Designing a nanobody against a nuclear transport factor 2 family protein

The site on this target, a nuclear transport factor 2 family protein from Pseudomonadota, posed a problem of mixed chemistry. Phenylalanines and small nonpolar side chains lay beside loops bearing charges and exposed backbone, so a binder had to cover a greasy surface without stranding the polar groups around it.

Target sequence: MSEIKPGTRATQSVLDHHLNAFPQGIEELLKDYDESSALVTPDKTFKGRKEIEGFFQAFLDGADPAFWPAFRITSMSTVGEVAYLVWEAKPFVPMATDTLYVRDGKIAVQTFTAFSA

Starting nanobody: EVQLVESGGGLVQPGGSLRLSCAASGFDISLYDMSWVRQAPGKGLEWIGVITFFGVTLYNPSLKSLVTISRDNSKNTLYLQMNSLRAEDTATYYCARVKGRGGFGDVGGLDIWGQGTTVTVSS

Folding the sequences together gives this model.
Amino acid sequence: MSEIKPGTRATQSVLDHHLNAFPQGIEELLKDYDESSALVTPDKTFKGRKEIEGFFQAFLDGADPAFWPAFRITSMSTVGEVAYLVWEAKPFVPMATDTLYVRDGKIAVQTFTAFSA
Amino acid sequence: EVQLVESGGGLVQPGGSLRLSCAASGFDISLYDMSWVRQAPGKGLEWIGVITFFGVTLYNPSLKSLVTISRDNSKNTLYLQMNSLRAEDTATYYCARVKGRGGFGDVGGLDIWGQGTTVTVSS
Repeated sequence: MSEIKPGTRATQSVLDHHLNAFPQGIEELLKDYDESSALVTPDKTFKGRKEIEGFFQAFLDGADPAFWPAFRITSMSTVGEVAYLVWEAKPFVPMATDTLYVRDGKIAVQTFTAFSA
Repeated sequence: EVQLVESGGGLVQPGGSLRLSCAASGFDISLYDMSWVRQAPGKGLEWIGVITFFGVTLYNPSLKSLVTISRDNSKNTLYLQMNSLRAEDTATYYCARVKGRGGFGDVGGLDIWGQGTTVTVSS
């Protein structure tokens, strides 16, 4: 059995990159995903890099210029291979949560749910 | 061919409720913000609200208590639920797709429109 250190530091590093990749664009965002990745939302699961690209490209293309100045993380924790955050960007996103399951330095599964006010 | 088709309009009594549907074809509504807009006879366009591609709804404050926007991505369909209808809610109701960075409350950022469905609230 190889000595793998998937722990909180490795997972936190992927979360940090994911968050910092948004202003850098779609190519940087997709570095955290591969063909086995899934992004789960309440009414659709995006499977593989192509579908996940579609989701994030829609997000990047559609964001109001006021979105990023309003973006705030209100809670963040990492336990083993799982990262969890709560965030807002009012009035566009009153509250949202993400969960990232990180495996081999990639986001294997991500959940994303945004809540209306 | 990109197309939006509204349905569900008709005659309703004051105090009644009605649900409008908007069937999309030629594109995936799960990747776009989608809006409802209405136009009363002889009046200008009035923005009702938007559902963002990630599911957050935002409404014209003057209409917030009267309407609910929802969608079913598996059916590629947008909905508008209207309650406690009054004569002043008589209008043609349109669904529309938001183009890129369209602003909330702004009908100028809507690039694909349906033909509309007419709601008449009358005793």

All structures and outcomes here were computed, and none was checked by experiment. Residues are numbered sequentially along each chain, without an antibody numbering scheme.

In the starting model, the binder's CDR2 laid F53, F54 and V56 on the nonpolar surface, and T57 hydrogen-bonded to target S116. In CDR1, L31 rested against target F46 and A58. Salt bridges joined binder D28 to target K44 and framework R71 to target D43.

The first candidate, G100P/G108N, left predicted binding about the same and was not kept. In CDR3, G100 had grazed target D61 and G62, and proline grazed only D61. Position 108 made no lasting contact either way. Binder R101 gained a backbone hydrogen bond with target D61, to no evident benefit.

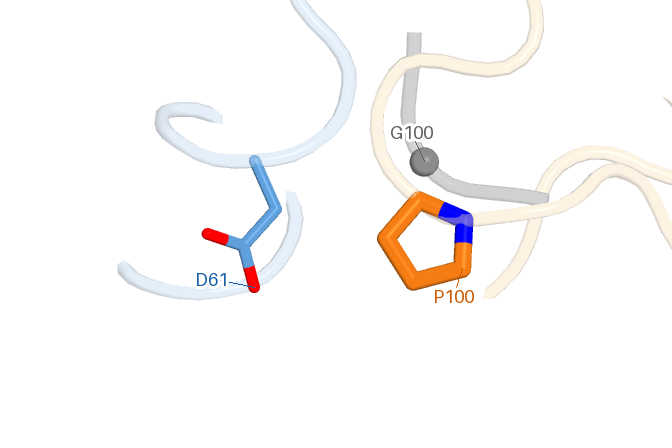
G100P beside target D61, with the old side chain in gray, the new one in orange and target residues in blue. In every panel, a dashed line is a polar contact in that particular model; a bond that most other predictions lack is treated as absent in the text.

D28Q/F53M/F104Y was disfavored by the calculation. It removed the charge facing target K44 and the ring lying against target F55, A58 and F59, while adding a hydroxyl near target F92. The candidate could not be placed reliably, so its new contacts were unknown and no one swap could be blamed.

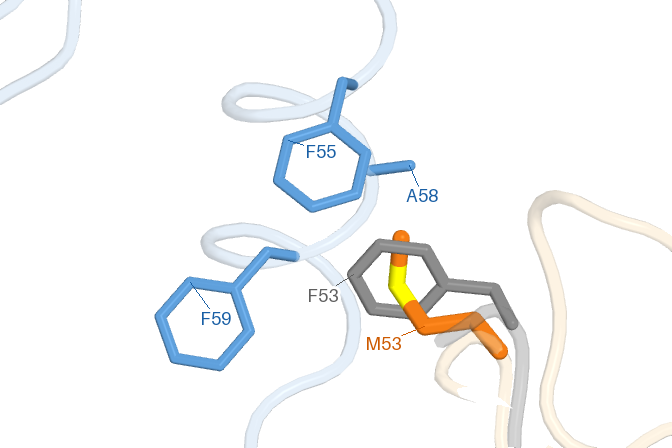
F53M with target F55, A58 and F59.

With L31I/T57S/G100M, predicted binding was weaker. The swaps altered the leucine against target F46 and A58, the threonine bonded to target S116 and the glycine near target D61 and G62. Changed shape or loop flexibility may have mattered, but no dependable model of the complex emerged.

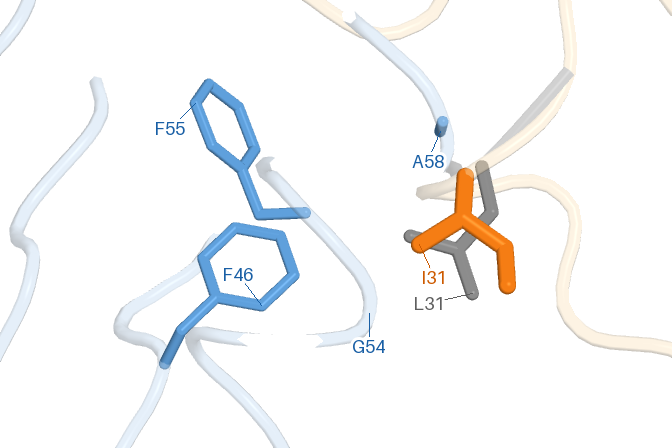
L31I with target F46, G54, F55 and A58.

T57I/G103S was favored and became the best design so far. Isoleucine gave up the side-chain hydrogen bond to target S116 but kept the backbone one, suggesting that the hydroxyl was dispensable. In CDR3, position 103 lost a faint contact with target D64. Binder F54 now reached target F67, while binder V56 left target A114. Neither swap could be credited separately.

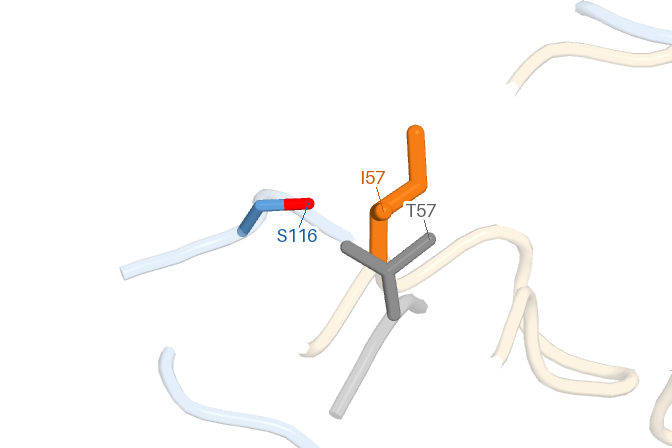
T57I beside target S116.

Predicted binding was far weaker for R101Y/F104Y. In CDR3, R101 had hydrogen-bonded to the backbone of target A58 and G62, and F104 had leaned on target F92. The binding geometry became uncertain, perhaps because a rigid tyrosine could not replace arginine's long, flexible hydrogen-bond donor.

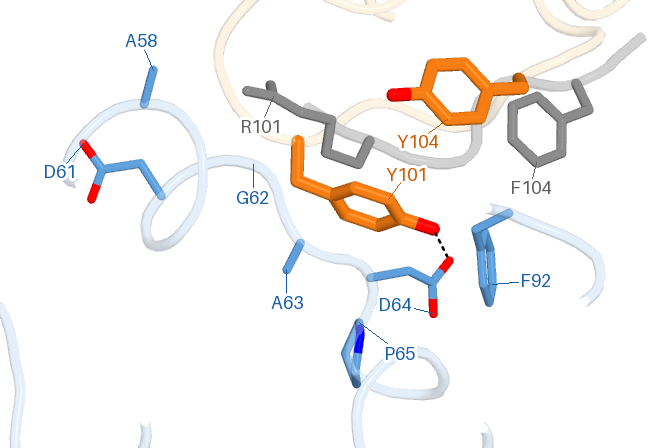
R101Y/F104Y with target A58, D61 to P65 and F92.

The single swap D28S was strongly disfavored. Serine is neutral and could not preserve the salt bridge from CDR1 to target K44, and the nanobody no longer had a well-defined placement. The charge pair probably helped to orient this version of the binder.

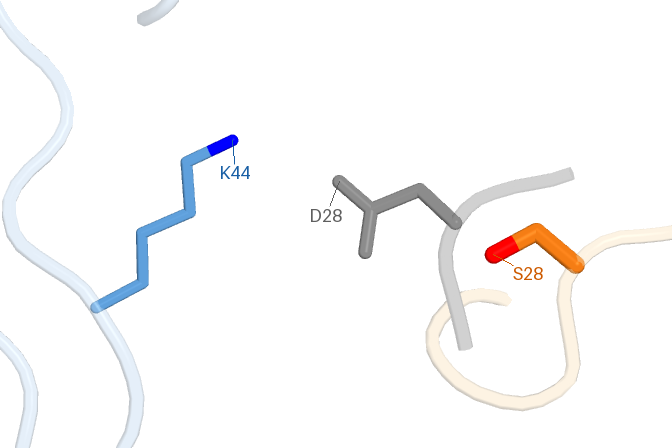
D28S beside target K44.

L31I/V56T made predicted binding much weaker. Binder L31 had covered target F46 and A58, and binder V56 had sat against target P94 and S116. Isoleucine branches closer to the backbone than leucine, and threonine replaces a valine methyl with a hydroxyl. Either could have spoiled a close fit, though there was no trustworthy structure to show it.

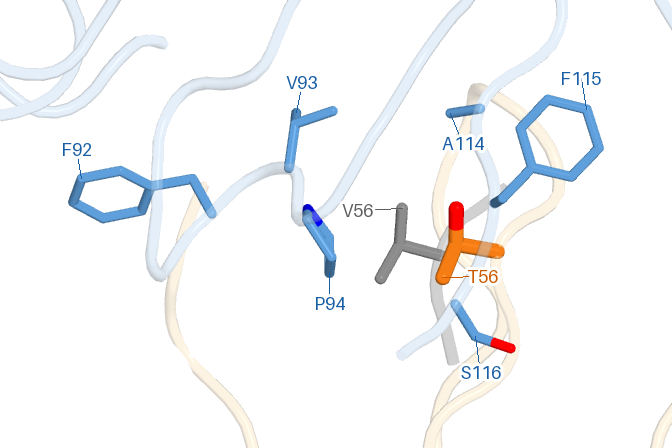
V56T with target F92 to P94 and A114 to S116.

The calculation disfavored G55N. This CDR2 glycine had only skimmed target D43 and S116, whereas asparagine formed a hydrogen bond to D43. The contacts did not explain the loss; possibly the loop needed a backbone shape that glycine adopts more easily.

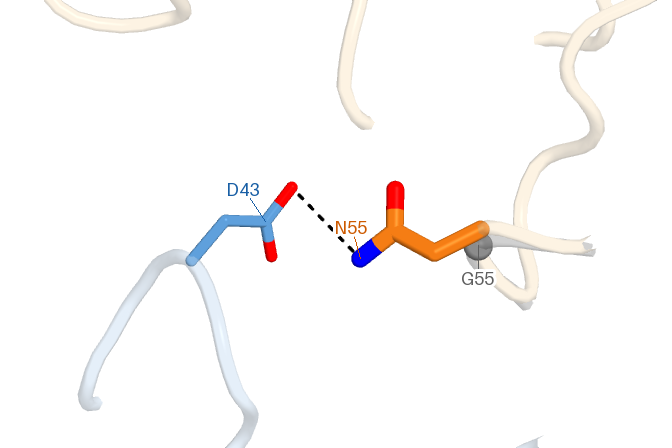
G55N beside target D43.

R101K weakened predicted binding. Lysine stayed against target G62 but lost arginine's hydrogen bonds to the backbone of target A58 and G62. Binder F54 also left target F67, although binder S30 gained a hydrogen bond to target K44 and binder V56 regained target A114. Keeping the positive charge was apparently not enough in this setting.

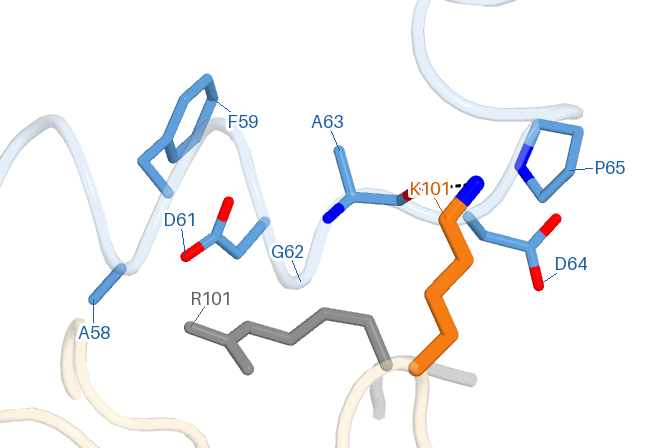
R101K with target A58, F59 and D61 to P65.

D28I/R101L was heavily disfavored. Nonpolar side chains replaced both the partner of target K44 and the hydrogen-bond donor to target A58. Neither could supply those polar interactions, which plausibly explained why no clear binding mode was found.

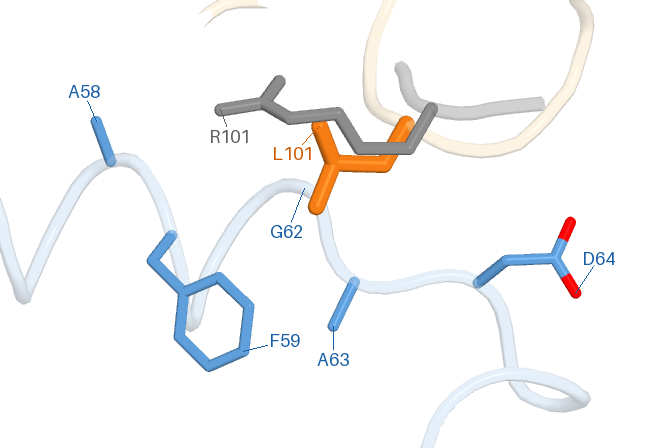
R101L, with the variant laid onto the earlier design's pose, near target A58, F59 and G62 to D64.

For S30H/F54M/G100I, predicted binding fell sharply. Binder F54 had nestled among target F59, F67, V93 and F112, while binder S30 and G100 had made only glancing contacts. Losing the ring was a likely cause, but the swaps came together and the new complex was poorly defined.

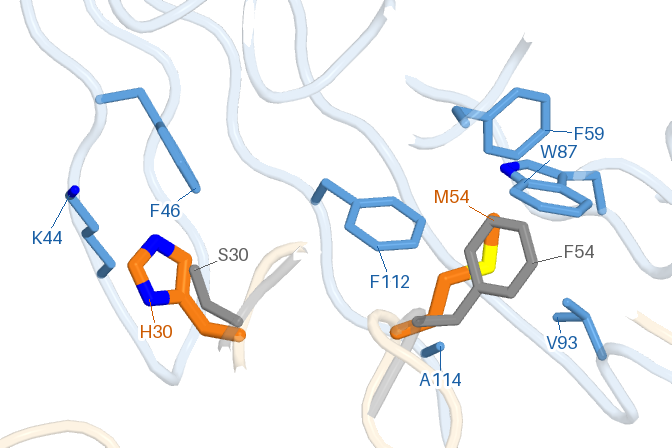
F54M and S30H with target K44, F46, F59, W87, V93, F112 and A114.

F104Y/G108N gave stronger predicted binding, and both CDR3 swaps were carried forward. F104 had touched target F92, yet the tyrosine held no steady contact, and position 108 had none before or after. The contacts did not account for the gain.

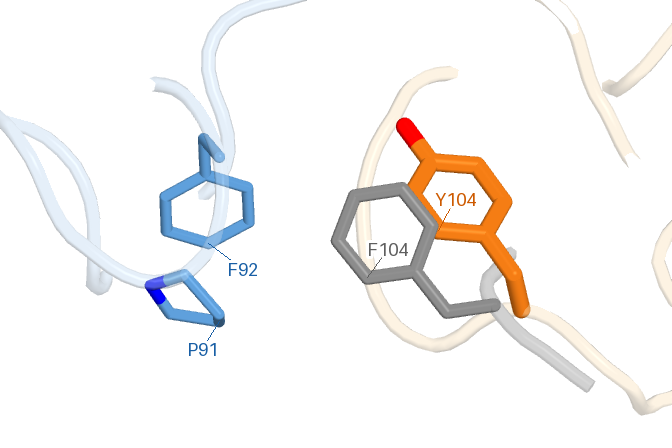
F104Y with target P91 and F92.

Against this new best design so far, I57S/G105S was disfavored. Serine at 57 kept the backbone hydrogen bond to target S116, position 105 stayed out of steady contact, and binder V56 picked up target A114. No lost contact explained the result, so the cost may have lain in the shape of the binder's own loops.

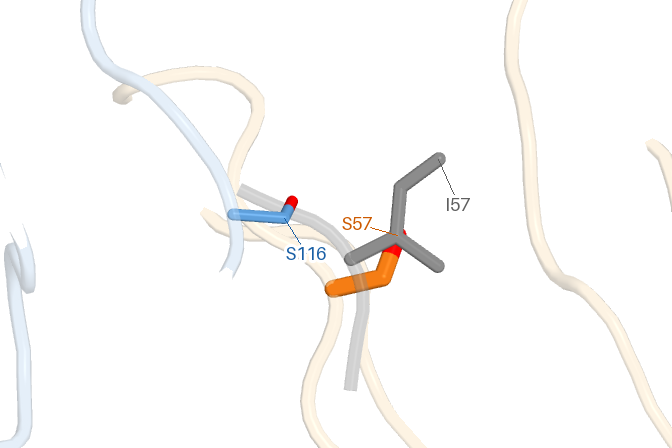
I57S beside target S116.

Predicted binding was much weaker with F53Y/F54R/I57P. The two phenylalanines had covered nonpolar target residues including F55, F59, V93 and F112, a poor environment for a hydroxyl or a charge. Proline also restricts the backbone and lacks an amide hydrogen, which might have disrupted the bond to target S116. Without a credible placement, these remained possibilities.

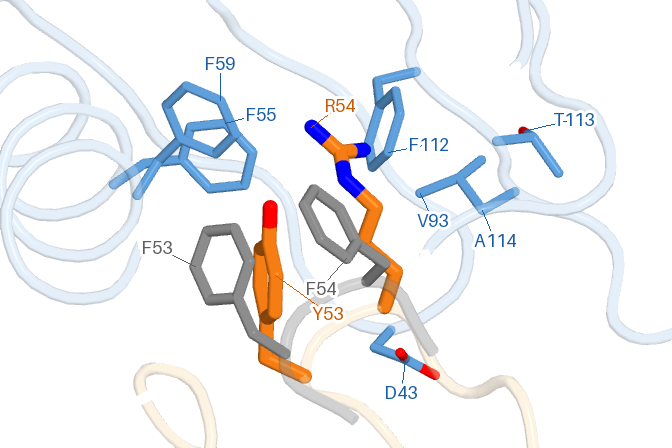
F54R and F53Y with target D43, F55, F59, V93 and F112 to A114.

The calculation strongly disfavored D28E/S30D/I57S. It lengthened the acid paired with target K44, added another acid near target K44 and F46, and shrank the residue bonded to target S116. The resulting complex was uncertain. Extra negative charge near the lysine evidently did not compensate for whatever the three swaps disturbed.

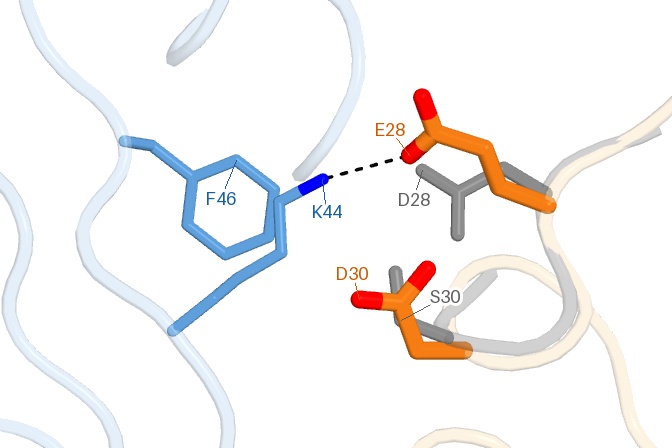
D28E and S30D with target K44 and F46.

F53W alone made predicted binding far weaker. Phenylalanine had fitted against F55, A58 and F59 on a target helix, and with tryptophan no convincing arrangement was found. The larger ring system probably did not fit, suggesting that size mattered here as well as aromatic character.

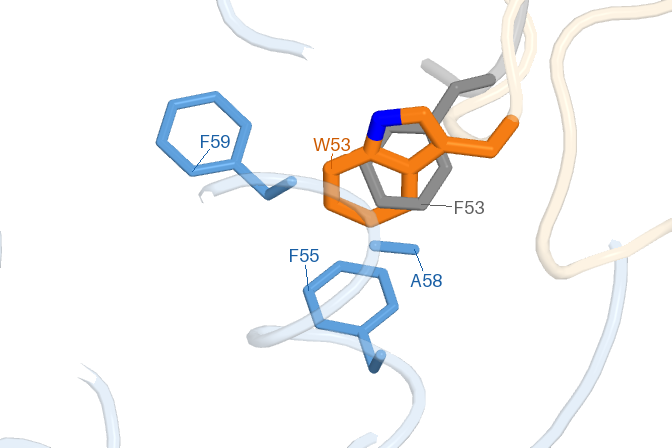
F53W with target F55, A58 and F59.

D28Q/F53M/G55L was disfavored by a wide margin. It took away the charge paired with target K44 and the ring on the target helix, and added bulk near target D43 and S116. Its contacts could not be assigned, but all three positions had already proved sensitive to single swaps.

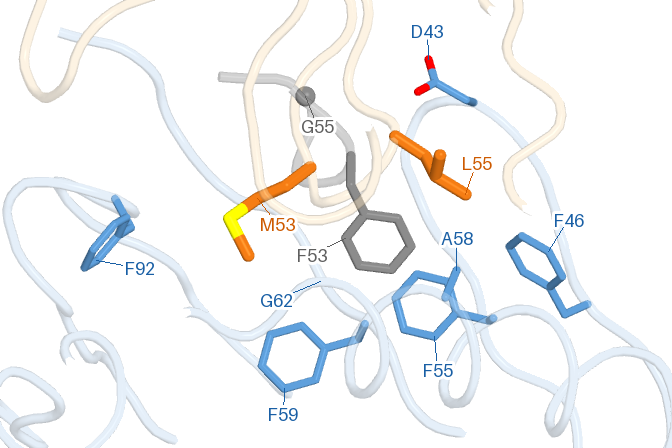
F53M and G55L with target D43, F46, F55, A58, F59, G62 and F92.

D33H/T52L/R101K was favored and became the best design so far. Binder D33 in CDR1 and T52 in CDR2 had made no steady contacts. Histidine now lay against target G62 and hydrogen-bonded to its backbone, while leucine brushed target F92. At 101, arginine's bonds to target A58 and G62 gave way to a backbone-to-backbone bond with target D61.

Elsewhere, binder F54 and V56 gained target A114 while leaving target F67 and P94, respectively, and binder L58 met target F92. Since R101K alone had been disfavored earlier, H33 may have compensated by taking over at target G62, though its contribution was not isolated.

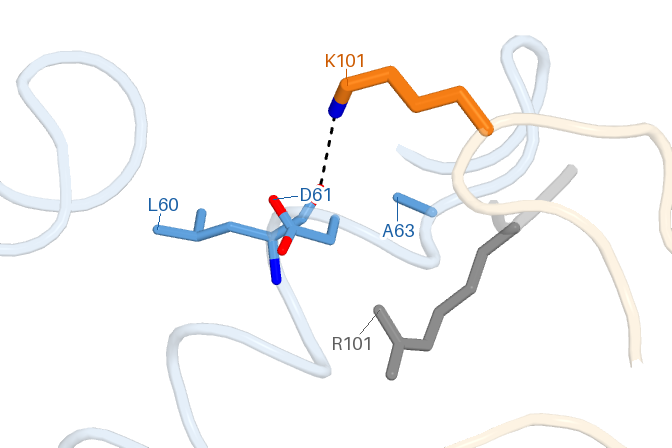
R101K, with the old binder laid onto the new pose, near target L60, D61 and A63.

G100P strengthened predicted binding and was kept. Glycine had lightly touched target D61 and G62, proline only skimmed D61, and the salt bridge from binder D28 to target K44 disappeared. These contacts offered no explanation, but proline may have stiffened CDR3 in a useful shape. Any such benefit seemed to depend on context, since G100P/G108N had made little difference to the starting design.

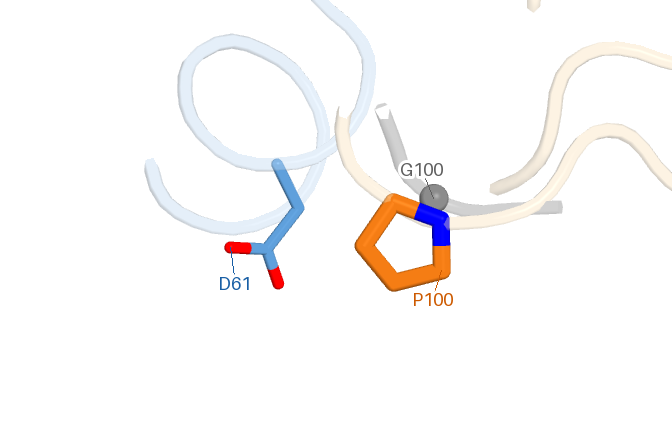
G100P beside target D61.

That candidate was the best overall, with far stronger predicted binding than the start and a confidently modelled interface. It carried D33H/T52L/T57I/G100P/R101K/G103S/F104Y/G108N.

Final nanobody: EVQLVESGGGLVQPGGSLRLSCAASGFDISLYHMSWVRQAPGKGLEWIGVILFFGVILYNPSLKSLVTISRDNSKNTLYLQMNSLRAEDTATYYCARVKPKGSYGDVNGLDIWGQGTTVTVSS

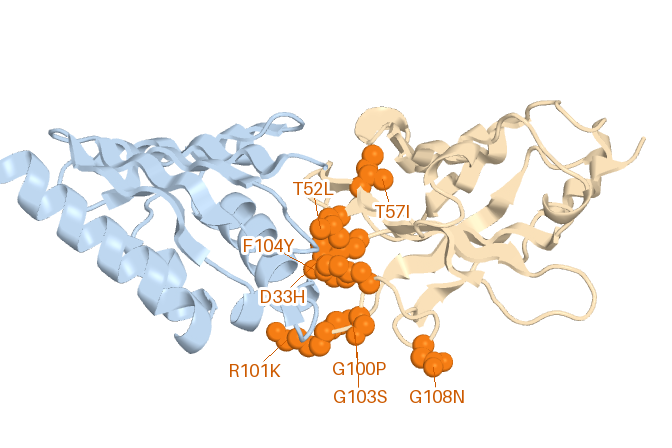
The whole final complex, with the target in pale blue, the binder in pale orange and side chains that differ from the start as orange spheres.

The predictions favored a nonpolar CDR2 at the center of the interface. Binder F53 lay against target F55, A58 and F59, and binder F54 against target F59, V93, F112 and A114. Aliphatic side chains surrounded them, with binder L31 on target A58, binder V56 on target A114 and F115, and binder L58 on target F92. Binder I57 held target S116 through its backbone and needed no hydroxyl.

Around that center, the favored design supplied hydrogen-bond partners for the target's backbone. Binder H33 engaged target G62, and binder K101 engaged target L60 and D61. Binder Y104, without steady contact when first kept, ended up bonded to target G62 and D64 and resting against target A63 and F92. Framework R71 provided a positive charge for target D43.

The calculation argued most directly against tryptophan at binder position 53 and asparagine in place of binder G55. Every candidate that replaced binder L31, F54 or V56 also lost ground, though always alongside other swaps. So did every one that replaced binder D28, even though its salt bridge was absent from the final model. Overall, the predictions favored keeping the two phenylalanines and the glycine beside them, and judging swaps at binder positions 100 and 101 together with their surroundings.